The target is 6-carboxy-5,6,7,8-tetrahydropterin synthase from the Terrabacteria group.

Target sequence: MYEVGVIAQFEAAHRLEGNFGPATRMHGHTYRLEAIVSGERLQADGTLFDITRLQEAVNAIVADLHYRDLGTVAGLENVNTTAENVARYCWDRIAAAIRGVGLMTLTVRIWENPQAFASYQSRLEG

Starting minibinder sequence: QNAEIGVQPLPDYTMAVVKFESGNVVWFFFDNDDDDDDDYFSVVDYDDGNYNDYDLDDEDIDDDDYELALEALEALIAAGVDVRAALRRLRRRR

All structures and effects on binding described here come from computation, and none has been measured.

Predicted affinity following the binder mutations Gln8Phe/Val17Tyr turns out far lower than that of the starting design. Gln8, on the binder's first strand, rests against the target's Arg68 and hydrogen-bonds to the backbone of Asp69. Phenylalanine cannot make that bond and lies against the target's Tyr67 instead. On the second strand, Tyr17 keeps valine's contact with Tyr67 and adds a hydrogen bond. The lost backbone bond or crowding by two new rings may be responsible, and the starting design stays.

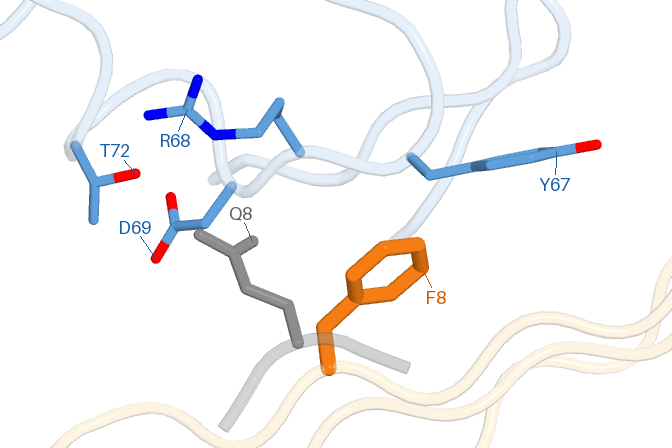
Gln8Phe near the target's Tyr67, Arg68 and Asp69, with the old side chain gray, the new one orange and target residues blue. Throughout, dashed lines are the polar contacts of just the one model drawn; some don't hold up in repeat predictions, and the text doesn't count them.

Engineered into the starting design, Ile5Met/Trp27Asn loosens predicted binding. Binder position 5 only grazes the target's Tyr67 with either side chain. Trp27, on the third strand, spreads across the target's Glu11, Ala12, Ala13 and Gly28, whereas the small, polar asparagine hardly reaches Gly28. Losing that broad surface is the likelier cause, though the binder's Glu4 also lets go of Tyr67. Neither mutation is kept.

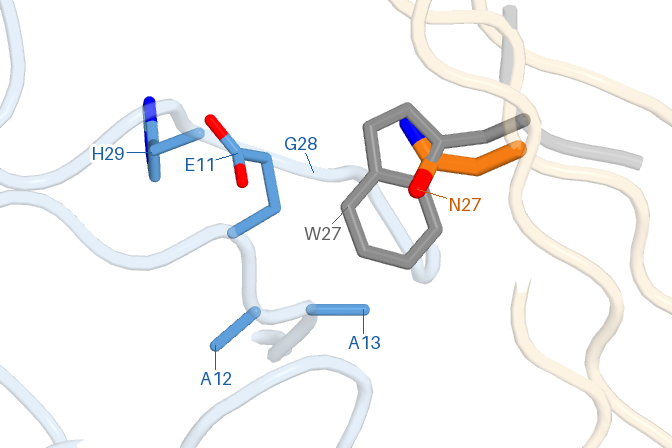
Trp27Asn beside the target's Glu11, Ala12, Ala13 and Gly28.

Incorporating Glu4Asp/Trp27Phe is expected to boost affinity. On the first strand, the shorter Asp4 still touches and hydrogen-bonds to the target's Tyr67. Phe27 covers the same target residues as tryptophan, so a single ring seems enough. Elsewhere, the binder's Val44 meets the target's Gly28 and its Asp48 backbone bonds to the target's Gln115, while its Leu10 and Tyr13 lose some contact. The gain cannot be assigned to either mutation alone, and this mutant becomes the best design so far.

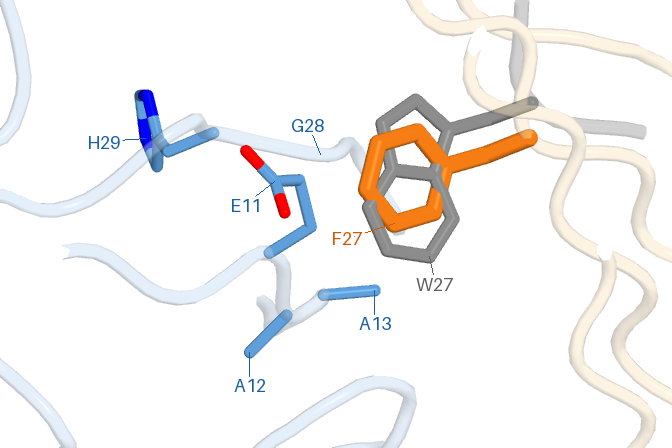
Trp27Phe with the target's Glu11, Ala12, Ala13, Gly28 and His29.

The modeled outcome of Asp4Arg/Gln8Ser/Pro9Glu is a less stable complex. All three sit on the binder's first strand. Arg4 gives up the hydrogen bond to the target's Tyr67. The short Ser8 bonds to the Tyr67 backbone but forfeits glutamine's reach to the target's Arg68, Asp69 and Thr72. Position 9 makes no lasting contact before or after, which points toward the other two mutations. All are discarded.

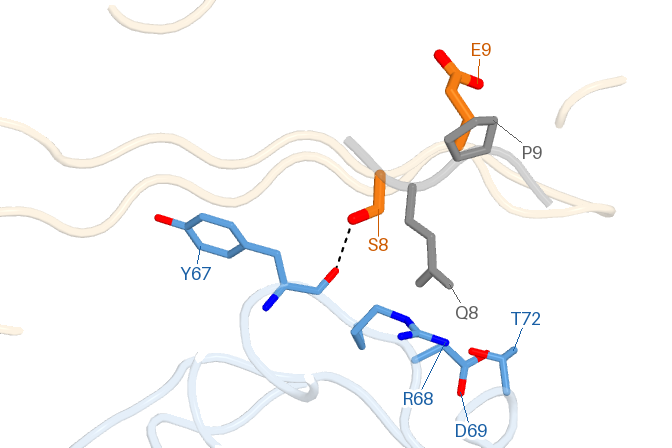
Gln8Ser and Pro9Glu, shown with the target's Tyr67, Arg68, Asp69 and Thr72.

What is modeled next is Lys19Arg/Tyr40Phe/Asp53Thr, and it appears to enhance binding. Arg19, on the second strand, preserves the salt bridge to the target's Glu11. Phe40, on the fourth, stays against the target's Arg25 and Met26 but loses tyrosine's hydrogen bond to the Met26 backbone. On the fifth, Thr53 settles against Arg25, which aspartate only skimmed. A less polar surface may suit the hydrocarbon parts of these target side chains. All three mutations are carried forward.

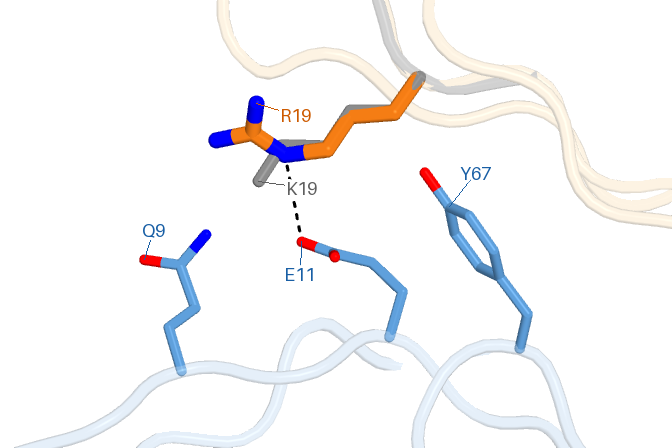
Lys19Arg near the target's Gln9, Glu11 and Tyr67.

Computed affinity following Asp35Asn/Ser42Thr turns out essentially unchanged. Binder position 35 lies in a loop and has no persistent contact in either form. On the fourth strand, Thr42 keeps serine's contact with the target's His27 but loses its hydrogen bond to the Gly28 backbone, and the binder's Val44 also leaves Gly28. These interactions seem either minor or offset, and the best design so far stands.

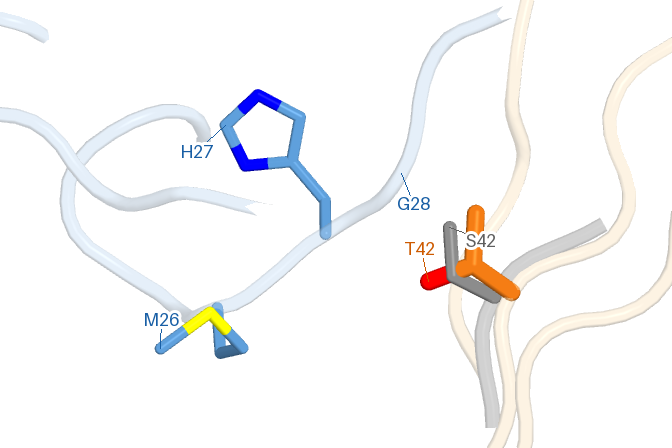
Ser42Thr beside the target's Met26, His27 and Gly28.

Engineered into the best design so far, Phe40Leu/Asp55Asn roughly preserves predicted binding. Leu40 loses most of the ring's contact with the target's Arg25 and Met26, and the neutral Asn55, on the fifth strand, cannot keep the salt bridge to Arg25. The binder's Thr53, however, gains hydrogen bonds to Arg25 and the Met26 backbone, which may compensate. The mutant is not adopted.

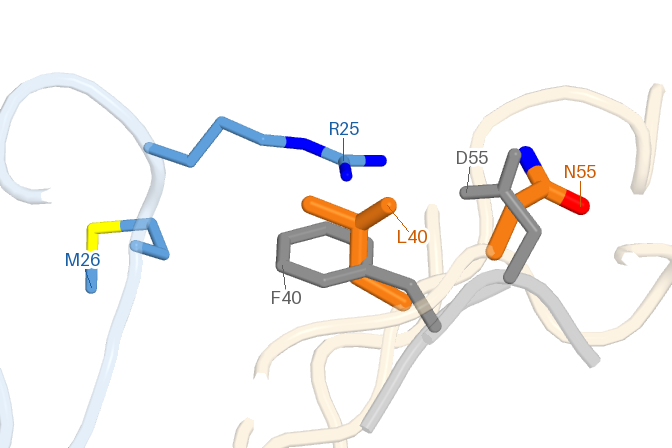
Phe40Leu and Asp55Asn with the target's Arg25 and Met26.

Incorporating Met15Leu/Ser42Thr/Asn50Leu is predicted to raise affinity. Leu15, on the second strand, retains methionine's contacts with the target's Ala13 and Arg68 and adds Asp69. Leu50, on the fifth, leans against the target's Asn113, where asparagine had no stable partner. Thr42 stays against the target's His27, and the binder's Phe27 now reaches the target's His29. Since Ser42Thr made little difference in an earlier mutant, closer packing by one or both leucines is the plausible explanation. This is the new best design so far.

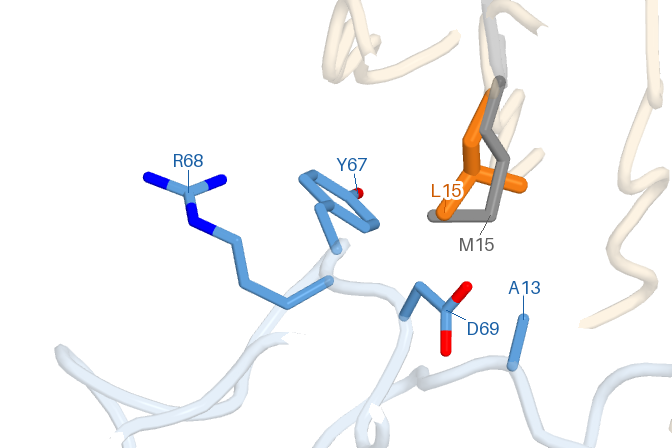
Met15Leu among the target's Ala13, Tyr67, Arg68 and Asp69.

The predicted outcome of Val17Thr/Phe40Tyr is a complex about as stable as before. Threonine is close to valine in shape and touches the target's Tyr67 just as valine does. Tyr40 keeps a ring against the target's Arg25 and Met26 without recovering its earlier hydrogen bond. Both positions appear to tolerate a hydroxyl group, and the design keeps Val17 and Phe40.

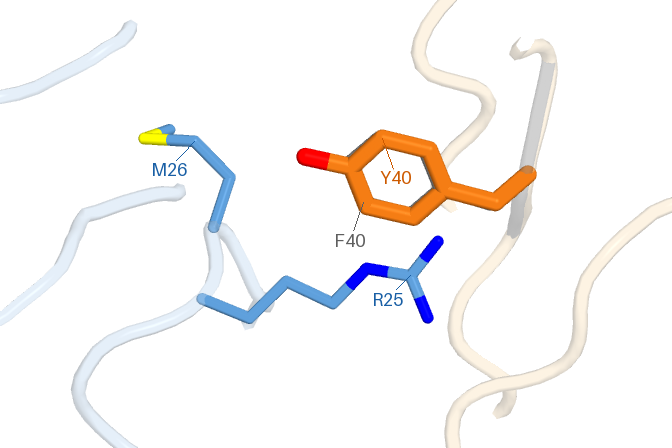
Phe40Tyr next to the target's Arg25 and Met26.

Modeled in this case is Asp4Tyr/Gly49Leu/Tyr51Met, and it appears to impair binding. Tyr4, like arginine earlier, loses the hydrogen bond to the target's Tyr67. On the fifth strand, Leu49 gains contact with the target's Pro114 and Gln115, but the binder's neighboring Asp48 loses its backbone bond to Gln115. Tyr51 spans the target's His27 and His29, while methionine reaches only His27. The scattered losses probably outweigh the added packing, and the mutant is set aside.

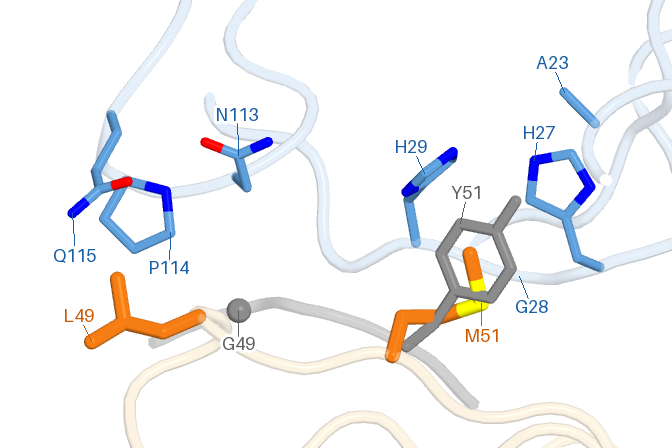
Tyr51Met and Gly49Leu with the target's His27, His29, Pro114 and Gln115.

Predicted affinity following Phe27Ile/Phe40Arg turns out much lower. Isoleucine is hydrophobic but branched, and of the target patch under Phe27 it retains only Gly28, suggesting that a flat shape matters here. Arg40 hydrogen-bonds to the target's Met26 backbone but brings a positive charge close to the target's Arg25. Lost coverage and charge repulsion could both contribute, and both phenylalanines stay.

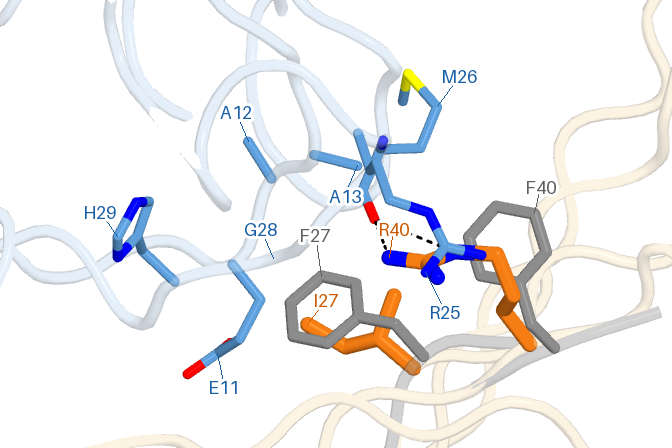
Phe27Ile and Phe40Arg with the target's Glu11, Ala13, Arg25, Met26 and Gly28.

Built into the best design so far, Gly6Ala/Val25Arg/Phe27Ala greatly loosens predicted binding. Beforehand, the binder's Gly6 just brushes the target's Tyr67, and its third strand sets Val25 against the target's Glu11, next to the patch covered by Phe27. The mutant cannot be placed reliably on the target, so there are no new contacts to interpret. Removing the ring is a reasonable suspect, although the other mutations may contribute. None is retained.

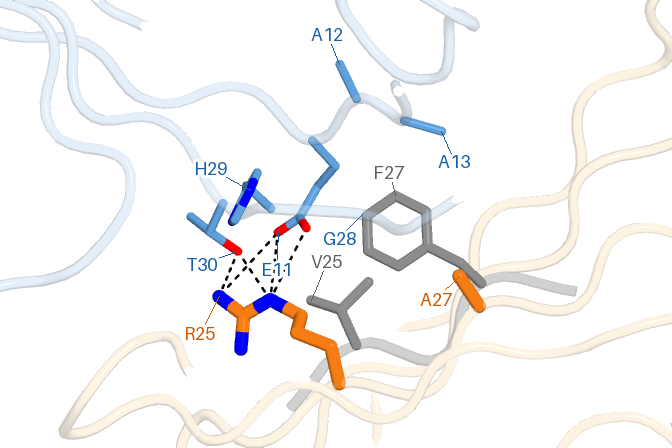
Phe27Ala and Val25Arg, shown with the target's Glu11, Ala12, Ala13 and Gly28.

Incorporating Val17Ala/Phe27Tyr/Phe29Met is expected to reduce affinity sharply. Ala17 still touches the target's Tyr67. Tyr27 hydrogen-bonds to the backbone of the target's Ala12 and His29 but no longer lies closely against Glu11 or His29. Further along the third strand, Phe29 bridges the target's Ala13, Met26 and His27, whereas methionine holds only Met26. The binder's Val25, Asp48 and Leu50 lose contacts too. The new hydrogen bonds apparently cannot repay the lost packing, and the mutant is dropped.

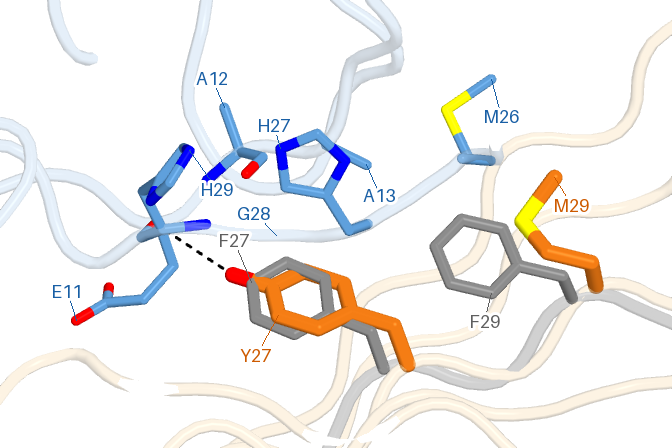
Phe27Tyr and Phe29Met among the target's Ala12, Ala13, Met26, His27 and His29.

The computed outcome of Phe29Leu/Tyr51Phe/Thr53Ile is a strongly destabilized complex. Leu29, like methionine before it, keeps the target's Met26 but loses Ala13 and His27. Phe51 shifts from the target's His27 to Gly28 while holding His29. Ile53 leaves the target's Arg25 for Met26 and His27, adding a bond between backbones at Met26. Both mutants lacking Phe29 fare badly, which suggests that its ring matters, though neither isolates it. The best design so far is unchanged.

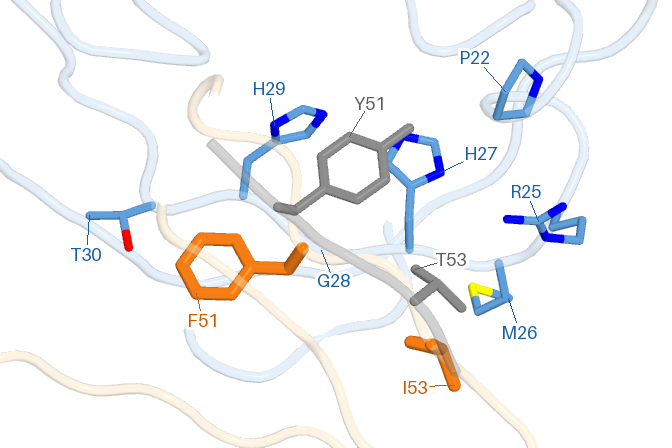
Tyr51Phe and Thr53Ile along the target's Arg25, Met26, His27, Gly28 and His29.

Here the modeled mutant is Phe27Arg/Tyr51Glu/Asp55Glu, and it appears to impair binding severely. Arg27 finds partners on the target, forming a salt bridge with Glu11 and hydrogen bonds to Thr30 and the Gly28 backbone, but it leaves Ala12 and Ala13. Glu51 loses both target histidines, and Glu55 loses the salt bridge to the target's Arg25 despite keeping its charge. The binder's Phe40 also disengages. Charged groups are costly to remove from water, which may be why the new bonds do not make up for the lost aromatic contacts. These mutations are left behind.

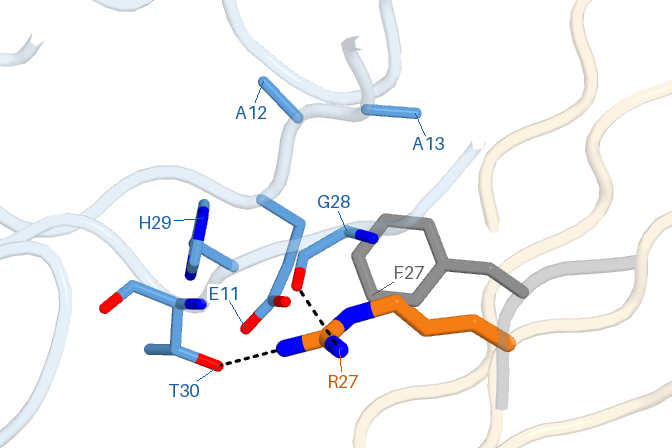
Phe27Arg with the target's Glu11, Gly28, His29 and Thr30.

Modeled affinity following Phe27Gln/Val44Thr/Asp55Glu turns out far lower. The flexible, polar Gln27 only skims the patch that phenylalanine covers. Position 44, on the binder's fourth strand, is marginal to the interface before and after. Glu55 again fails to engage the target's Arg25, perhaps because its extra length misplaces the charge, and the binder's Asp48, Leu50 and Tyr51 also lose contacts. Since the Asn55 mutant tolerates losing that salt bridge, the missing ring is the stronger suspect. This mutant is not kept.

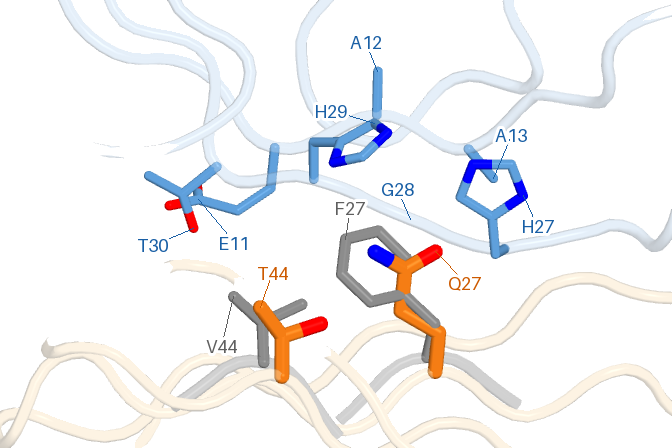
Phe27Gln and Val44Thr near the target's Ala12, Ala13, Gly28, His29 and Thr30.

The best design overall carries Glu4Asp/Met15Leu/Lys19Arg/Trp27Phe/Tyr40Phe/Ser42Thr/Asn50Leu/Asp53Thr. It is predicted to bind far better than the starting design, and its interface is modeled with confidence.

Final sequence: QNADIGVQPLPDYTLAVVRFESGNVVFFFFDNDDDDDDDFFTVVDYDDGLYNTYDLDDEDIDDDDYELALEALEALIAAGVDVRAALRRLRRRR

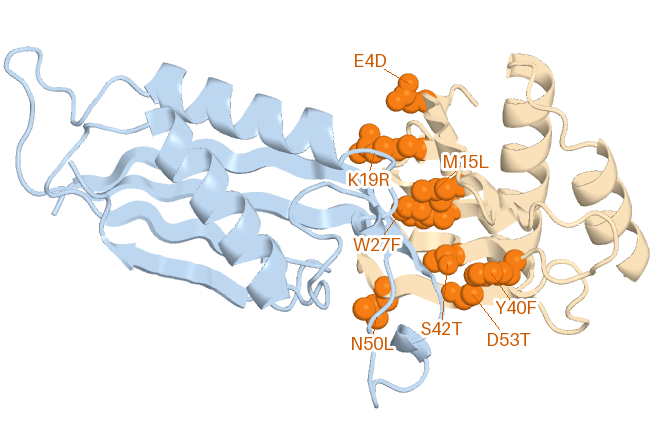
The whole final complex, with the target pale blue, the binder pale orange and side chains that differ from the start as orange spheres.

Against this target, the predictions favor binder strands that present flat aromatic side chains at the center of the interface. Phe27 covers the target's Glu11, Ala12, Ala13, Gly28 and His29, where the small alanines and glycine plausibly leave room for a ring. The binder's Phe29 bridges the target's Ala13, Met26 and His27, and its Tyr51 spans the target's His27 and His29. Around these, the favored design has leucines at positions 15 and 50, threonines at 42 and 53, and a small side chain at 17, where valine and threonine both serve. Position 40 is more forgiving, accepting phenylalanine, tyrosine or leucine.

For polar contacts, the predictions favor an acidic residue at binder position 4 for the target's Tyr67, glutamine at 8 for the target's Asp69 backbone and Thr72, and a positive residue at 19 for the target's Glu11. Aspartate at 55 pairs with the target's Arg25 where glutamate does not, although that pairing appears dispensable.

Because every mutant combines mutations, these preferences remain inferences. The predictions argue against small, branched, polar or charged replacements at binder position 27, against removing the rings at 29 and 51, against adding rings at 8 and 17 together, and against a positive charge at 40 beside the target's Arg25. They consistently favor keeping the central aromatic packing over trading it for extra hydrogen bonds.